The target is a bacterial protein that contains a helix-turn-helix domain. The site of interest combines a helical face with an exposed strand and nearby loops.

Target sequence: MTTLKVGIADPEEMKARTMRIARGEEKAKAGDPKVWFASTESFARILSAPNREMLRIIAEQAPDSLDELAALTDRAKSNLSRTLKTMTGYGLIRMERDGRKLAPKLIHDRVVLELALNGRRQPSRRKETDHE

The starting binder is a minibinder of 83 residues: MAEEYLKYDNPALEEAAREAKRKARAYVREQGWDDDNKIEVLGAELFIDDGDTYAYVAFRLRQDGKEVEKAFILRNGELVDVQ

The two are predicted to dock like this:
Amino acid sequence: MTTLKVGIADPEEMKARTMRIARGEEKAKAGDPKVWFASTESFARILSAPNREMLRIIAEQAPDSLDELAALTDRAKSNLSRTLKTMTGYGLIRMERDGRKLAPKLIHDRVVLELALNGRRQPSRRKETDHE
Amino acid sequence: MAEEYLKYDNPALEEAAREAKRKARAYVREQGWDDDNKIEVLGAELFIDDGDTYAYVAFRLRQDGKEVEKAFILRNGELVDVQ
């Protein structure tokens, strides 16, 4: 239903944009990325083919625990736990408690990487407002 | 505004903003500023680097009776920089 939009930035770009938002010089818009990665390579690594398969299994089979996810993916629980913790940190996954068990759930069903290739700093094109 | 990122389309952003606000309150108290400080979140973004999650959060707050804008940077929930 919802989309996580991500972008690429470095720490200085992050600081500068945050201060522009604070000063009212830049308006945070619904269509702008709010999650940023240090490089396209790190973004690609997190959403590797095995990790995308894991996400598909979570969405389609709704495992009720890490044990069940490990069985369905044939991956070690420690590897899955690290991956899920990372994905929780940027808001792709939520762990839901059901008694003593924690079950992974997708927050978004689509991820979009937005890159500005032409040197522009505002690549977002919101569907409702970009008439200019 | 704060309303847009708080609409819960990213619970990690919501949690980061909430933690940053707690850290901002502690920071204001530590600095000796007005305890009745109205700390307003103006925006929040996440930055992912090598397994660490940073939160970059813009605040409006009071410093010596004057409204100022600050950026707080948290690394895995810990305050590491104030701009």
């Amino acid at each position: 239903m919802t989309t996580l939009k991500v972008g690429i930035a470095d720490p200085e770009e992050m600081k500068a944009r945050t201060m522009r938002i604070a000063r009212g010089e830049e308006k945070a818009k619904a269509g702008d990325p709010k999650v940023w990665f240090a490089s396209t390579e790190s973004f690609a690594r997190i959403l590797s083919a095995p990790n995308r398969e894991m996400l598909r299994i979570i969405a389609e089979q709704a495992p009720d625990s890490l044990d069940e996810l490990a069985a369905l993916t044939d991956r070690a629980k420690s590897n899955l736990s690290r991956t899920l913790k990372t994905m929780t940190g940027y808001g792709l996954i939520r762990m839901e408690r059901d008694g003593r068990k924690l079950a992974p759930k997708l927050i978004h069903d689509r991820v979009v990487l937005e890159l500005a290739l032409n040197g522009r700093r505002q690549p977002s094109r919101r569907k409702e407002t970009d008439h200019e | 505004m704060a309303e847009e990122y708080l609409k819960y389309d990213n619970p990690a952003l919501e949690e980061a903003a909430r933690e940053a606000k707690r850290k901002a309150r502690a920071y204001v108290r530590e600095q000796g500023w007005d305890d009745d400080n109205k700390i307003e979140v103006l925006g929040a973004e996440l930055f992912i680097d090598d397994g660490d999650t940073y939160a970059y959060v813009a605040f409006r707050l009071r410093q010596d009776g004057k409204e100022v804008e600050k950026a707080f940077i948290l690394r895995n929930g810990e305050l590491v920089d104030v701009q």

The binder's first strand pairs, backbone to backbone, with the target's stretch from Lys34 to Ala38, while its sheet lies against the target helix that runs through Met14 to Ala22. All structures and binding outcomes here are computed predictions, not measurements. Each design is made from the running best, initially the starting binder.

The binder's Leu46 makes backbone hydrogen bonds with the target's Lys34 and Trp36, and rests against Val35 and Tyr90. Does L46M leave predicted binding intact? No, it impairs it severely. Met46 keeps the same partners, so the contacts do not explain the loss. Perhaps flexible methionine fits this space less well than branched leucine.

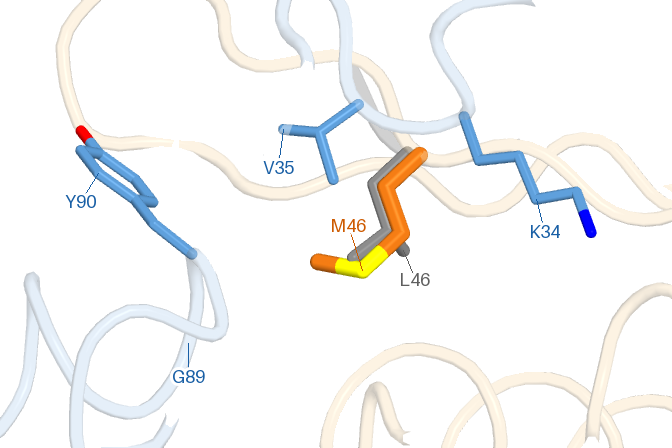
L46M near the target's Lys34, Val35 and Tyr90, with the old side chain gray, the new one orange and target residues blue. Throughout, dashed lines are the polar contacts of just the one model drawn; the text counts only contacts that most of the models share.

The binder's Pro11 touches the target's Ile107. Its Glu45 forms a salt bridge with Arg17, hydrogen-bonds to Trp36 and lies against Lys34. Does P11A/E45T reduce the predicted affinity? Yes, sharply. Ala11 has no steady partner, and Thr45 touches Met14 and Trp36 without the salt bridge or hydrogen bond. The missing charge pair is a plausible cause, but this design cannot separate the two replacements.

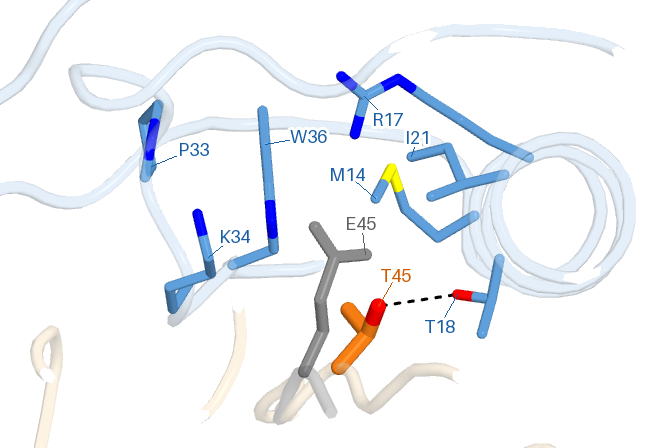
E45T among the target's Met14, Arg17, Lys34 and Trp36.

The binder's Asp9 has a backbone hydrogen bond to the target's His108, and Glu45 pairs with Arg17. Does D9E/E45R compromise modelled binding relative to the running best? Yes, badly. Glu9 retains the bond. Arg45 gains a hydrogen bond to Thr18 but brings positive charge close to Arg17, and binder contacts from Leu42 to Ala22 and from Ala71 to Met19 disappear. Repulsion is a likely contributor, though neither replacement is isolated.

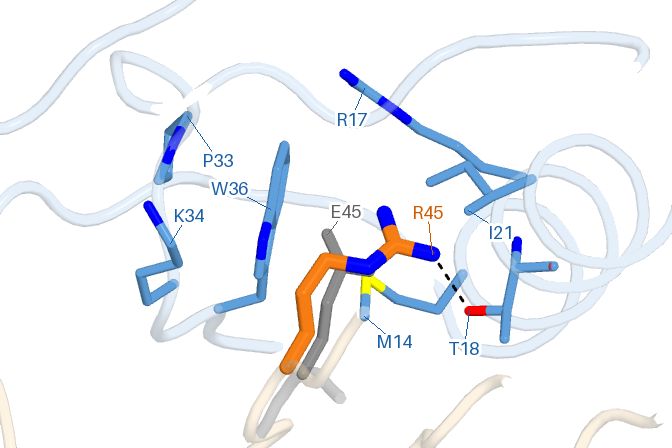
E45R beside the target's Arg17, Thr18 and Trp36.

On the binder's third strand, Glu69 leans on the target's Ala22. Is predicted binding lower or higher after E69V? Lower. Val69 only grazes Met19 and Ala22. A short side chain that branches near the backbone probably lacks the reach to cover this end of the helix.

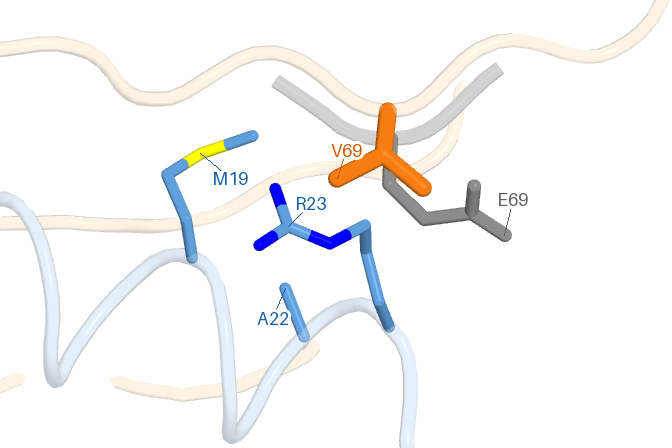
E69V facing the target's Met19, Ala22 and Arg23.

Val57, on the binder's second strand, makes only glancing contact with the target's Thr18. Does V57Y preserve binding in the model? No, it weakens it greatly. Tyr57 is no more engaged with Thr18, while the binder's Ala12 loses Tyr90 and its Ala71 loses Met19. These indirect losses suggest that the large ring disturbs the binder's own packing.

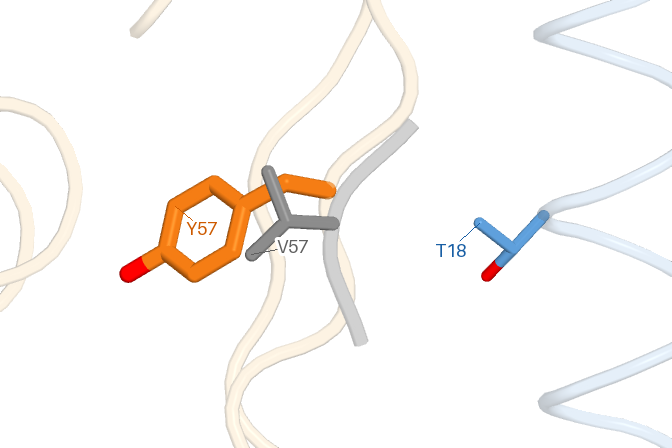
V57Y with the target's Thr18.

Two binder residues share the target's Lys15: Ile73 lies against it, and Asp81 forms a salt bridge with it. Does I73M/D81R lower the expected affinity? Yes, by a wide margin. Met73 finds no lasting contact, and Arg81 sets a positive charge beside the lysine. The binder's Glu45 gains Met14, but contacts with Tyr90, Lys34 and Ala22 fall away. Both repulsion and lost nonpolar cover could contribute.

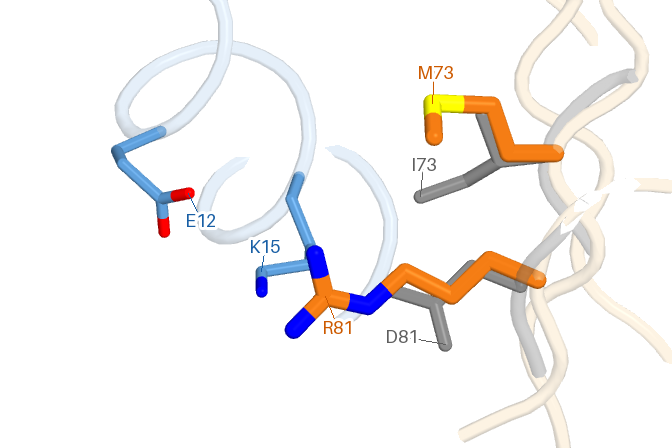
I73M/D81R near the target's Glu12 and Lys15.

The binder's Phe47 nestles among the target's Asp10, Pro11, Met14, Trp36, Phe37 and Ala38, while the binder's own Pro11 meets Ile107. Is P11Q/F47V predicted to compromise binding? Yes, heavily. Gln11 holds no consistent contact, and Val47 reaches only Met14 and Ala38. Valine seems too small to fill the space of an aromatic ring, although this pair alone cannot assign the blame.

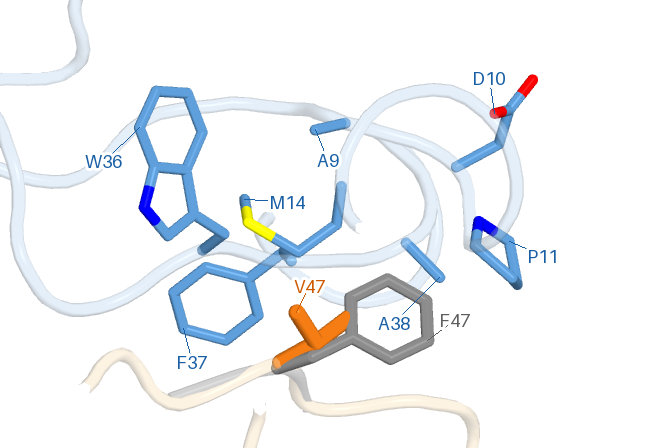
F47V amid the target's Asp10, Pro11, Met14, Trp36, Phe37 and Ala38.

Leu42 of the binder touches the target's Ala22, and Leu46 pairs with the target strand beside Val35 and Tyr90. Is computed binding lower or higher after L42F/L46I? It is lower. Phe42 still meets Ala22, and the binder's Tyr5 picks up Ala28. Ile46 keeps Val35 and the backbone bond to Trp36, but loses Tyr90 and the bond to Lys34. Isoleucine's different branching may loosen the pairing, though Phe42 could share the cost.

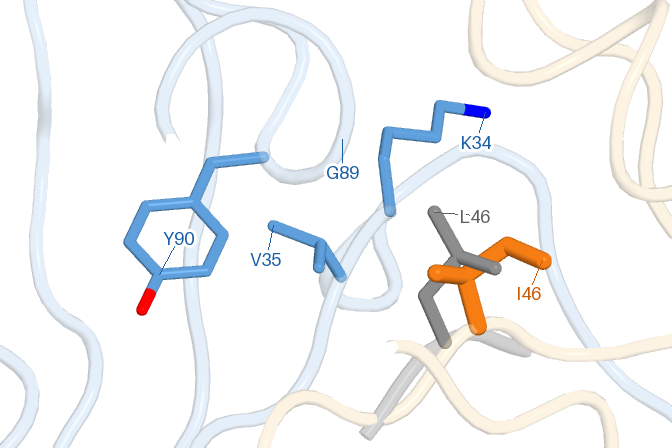
L46I beside the target's Lys34, Val35 and Tyr90.

The binder's Ala12 and Leu46 both touch the target's Tyr90, with Leu46 also joining the paired strands. Does A12L/L46A leave predicted binding intact? No, it fares far worse. The model cannot place this binder with confidence, so there are no new contacts to trust. Added bulk at position 12 may fail to make up for its removal at 46, but that is conjecture.

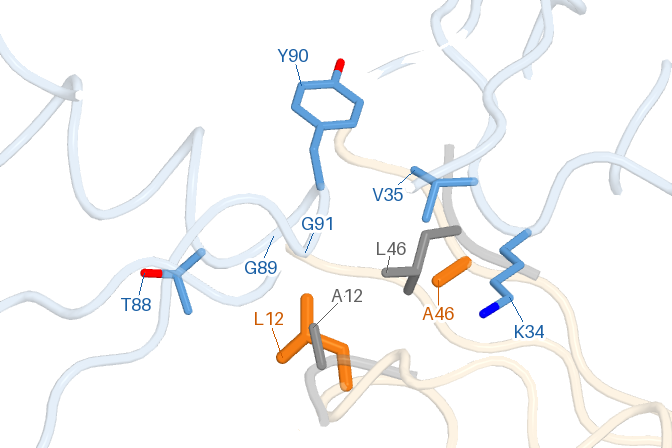
A12L/L46A near the target's Val35, Gly89 and Tyr90.

Consider again the binder's Glu45, with its salt bridge to the target's Arg17 and hydrogen bond to Trp36. Does E45T alone reduce the modelled affinity? Yes, it reduces it. Thr45 touches Met14 and Trp36 and now hydrogen-bonds to Arg17, but a neutral hydroxyl appears to be an incomplete substitute for a carboxylate. The drop is smaller than with P11A/E45T, suggesting that Ala11 adds a cost in that pair.

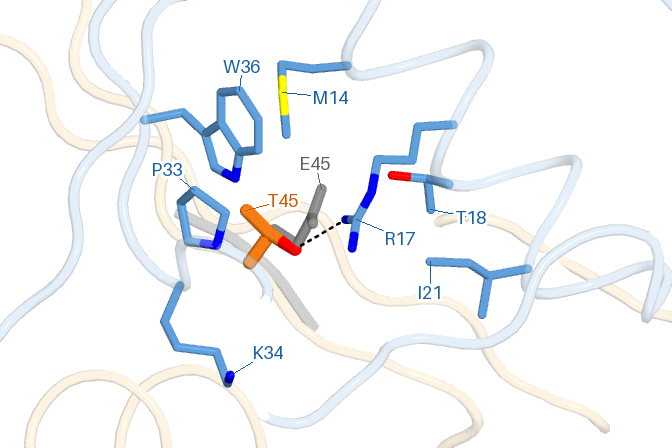
E45T with the target's Met14, Arg17 and Trp36.

Next door, the binder's Ala44 just brushes the target's Lys34. Does A44N compromise predicted binding relative to the running best? Yes, severely. Asn44 has no steady target partner, and the binder shifts position. Its Asn10 gains contacts with Gly91, Ile107 and His108, but Ala12 leaves Tyr90, and Leu13 and Glu45 leave Lys34. A larger, polar side chain here may unsettle how the strand sits.

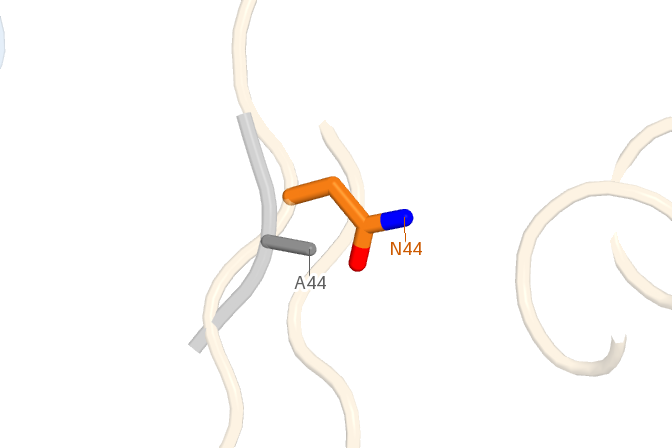
A44N, with no target residue close enough to be drawn.

The binder's Ala71 sits against Thr18 and Met19 of the target helix. Is binding expected to be lower or higher after A71Y? Much lower. Tyr71 touches only Thr18, and other binder residues let go: Ala12 of Tyr90, Leu42 of Ala22, and Glu45 of its close packing with Arg17. Sheet and helix probably approach too closely here to admit a ring.

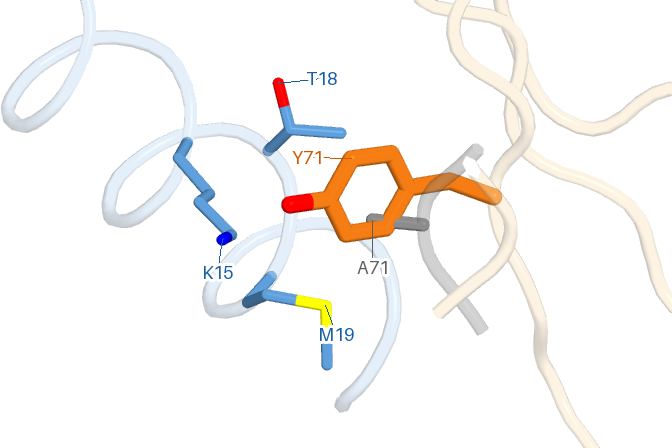
A71Y facing the target's Lys15, Thr18 and Met19.

Return to the binder's Asp81 and its salt bridge with the target's Lys15. Does D81E leave binding intact in the model? Yes, essentially untouched. Glu81 keeps the bridge, and the binder's Glu45 adds a contact with Met14. The flexible lysine can presumably meet either length of acid. With no clear gain, the running best keeps Asp81.

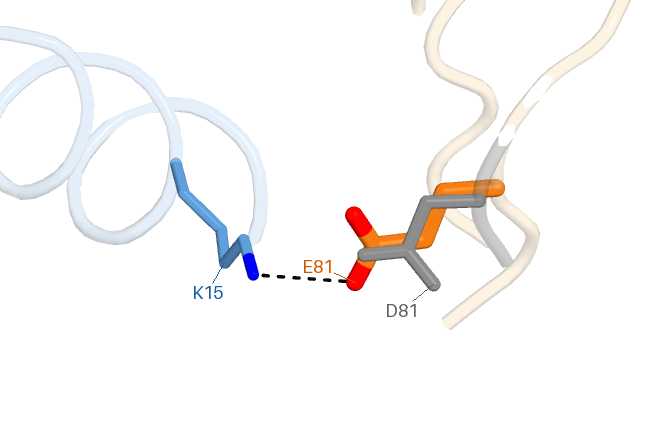
D81E beside the target's Lys15.

The binder's Pro11, in its second helix, rests on the target's Ile107. Does P11Q by itself reduce the predicted affinity? No, it leaves it about as it is, and the replacement is not kept. Gln11 only skims Arg94, while the binder's Thr53 settles against Gly89. The Ile107 contact thus looks dispensable, which points to F47V as the main source of the loss in P11Q/F47V.

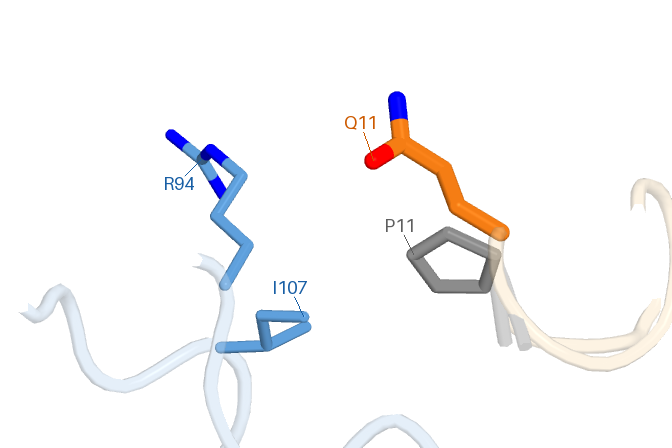
P11Q near the target's Arg94 and Ile107.

At the binder's C-terminus, Gln83 lies against the target's Met19. Does Q83A compromise modelled binding? No, it is an improvement, and this design becomes the running best. Ala83 makes only light contact with Lys15 and Met19, so added contact does not explain the gain. Possibly a small methyl group avoids the cost of confining a flexible, polar side chain beside methionine.

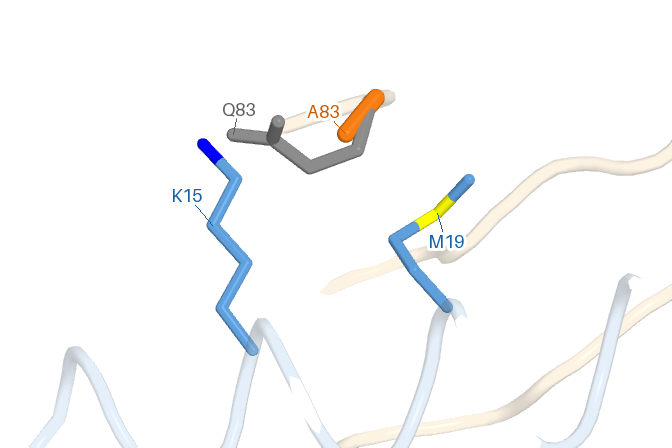
Q83A next to the target's Lys15 and Met19.

In this new running best, the binder's Leu42 and Glu69 both touch the target's Ala22. Is predicted binding lower or higher after L42M/E69L? Neither; it is essentially the same, and the pair is not carried forward. Met42 moves to Ile21, and Leu69 covers Ala22 and Arg23. Compared with valine, leucine suggests that reach matters more than charge at position 69, though the two replacements could be offsetting each other.

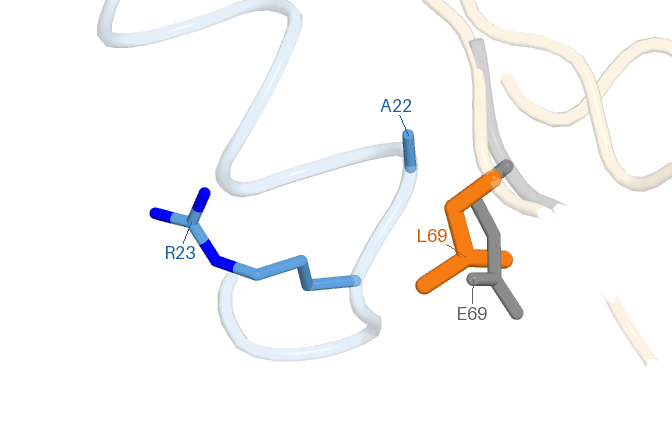
E69L against the target's Ala22 and Arg23.

The binder's Gly43 is in faint contact with the target's Ile21, as is its Thr53 with Gly89. Does G43S/T53I leave predicted binding intact? Yes, and it improves it, so both replacements are kept. Ser43 presses against Ile21, and Ile53 against Gly89 and Tyr90. The binder's Asn10 also hydrogen-bonds to His108 and the Gly91 backbone and touches Ile107. Its Tyr8 loses Ala30, and Glu45 fits less closely against Arg17 and Trp36 while keeping its polar bonds to them. Better filling of the interface edges probably helps, but neither replacement can take the credit alone.

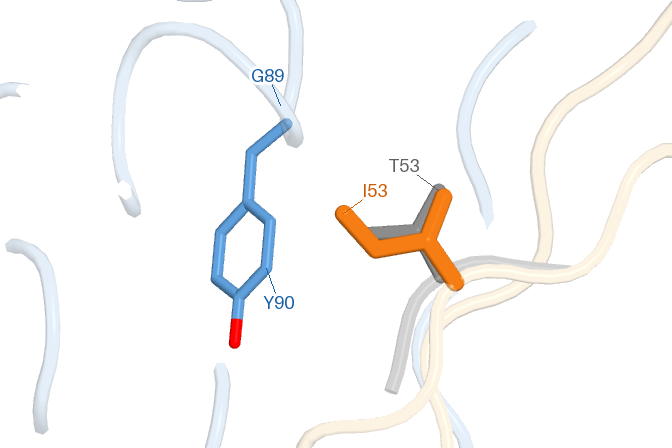
T53I beside the target's Gly89 and Tyr90.

The best design overall therefore carries G43S/T53I/Q83A. It is predicted to bind far better than the starting binder, and its interface is modelled with confidence.

Final sequence: MAEEYLKYDNPALEEAAREAKRKARAYVREQGWDDDNKIEVLSAELFIDDGDIYAYVAFRLRQDGKEVEKAFILRNGELVDVA

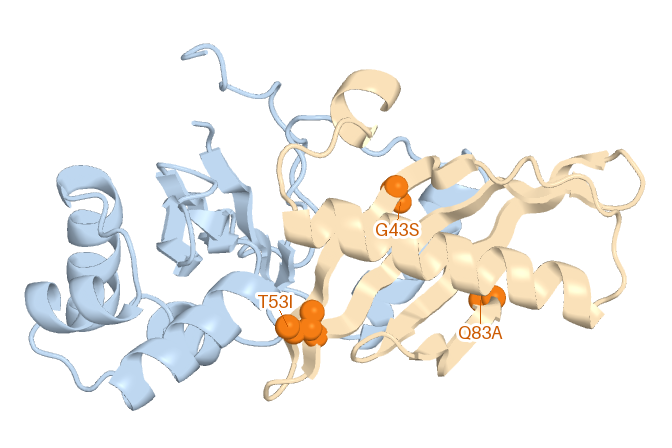
The final complex, with the target pale blue, the binder pale orange and the side chains that differ from the start shown as orange spheres.

What, then, does this target want from a binder? The predictions favor a strand that pairs with the target's Lys34 to Ala38 through the backbones of binder residues 46 and 48. Along that strand they favor leucine at 46, an aromatic ring at 47 to fill the space by Met14 and Trp36, and glutamate at 45 to meet Arg17. The binder's Ile48 against Phe37 and Tyr90, and its Tyr56 against Met14, Lys15 and Thr18, also carry the modelled interface, though neither is varied here.

Across the target helix, the predictions favor an acid of either length at binder position 81 for Lys15, alanine at 71 and 83 near Met19, and enough reach at 69 to cover Ala22. At the edges they favor serine at 43 together with isoleucine at 53, facing the target's Ile21 and Tyr90 respectively. They argue against positive charges opposite Arg17 or Lys15, tyrosine at binder positions 57 or 71, asparagine at 44, and even the seemingly mild exchange of Leu46 for methionine.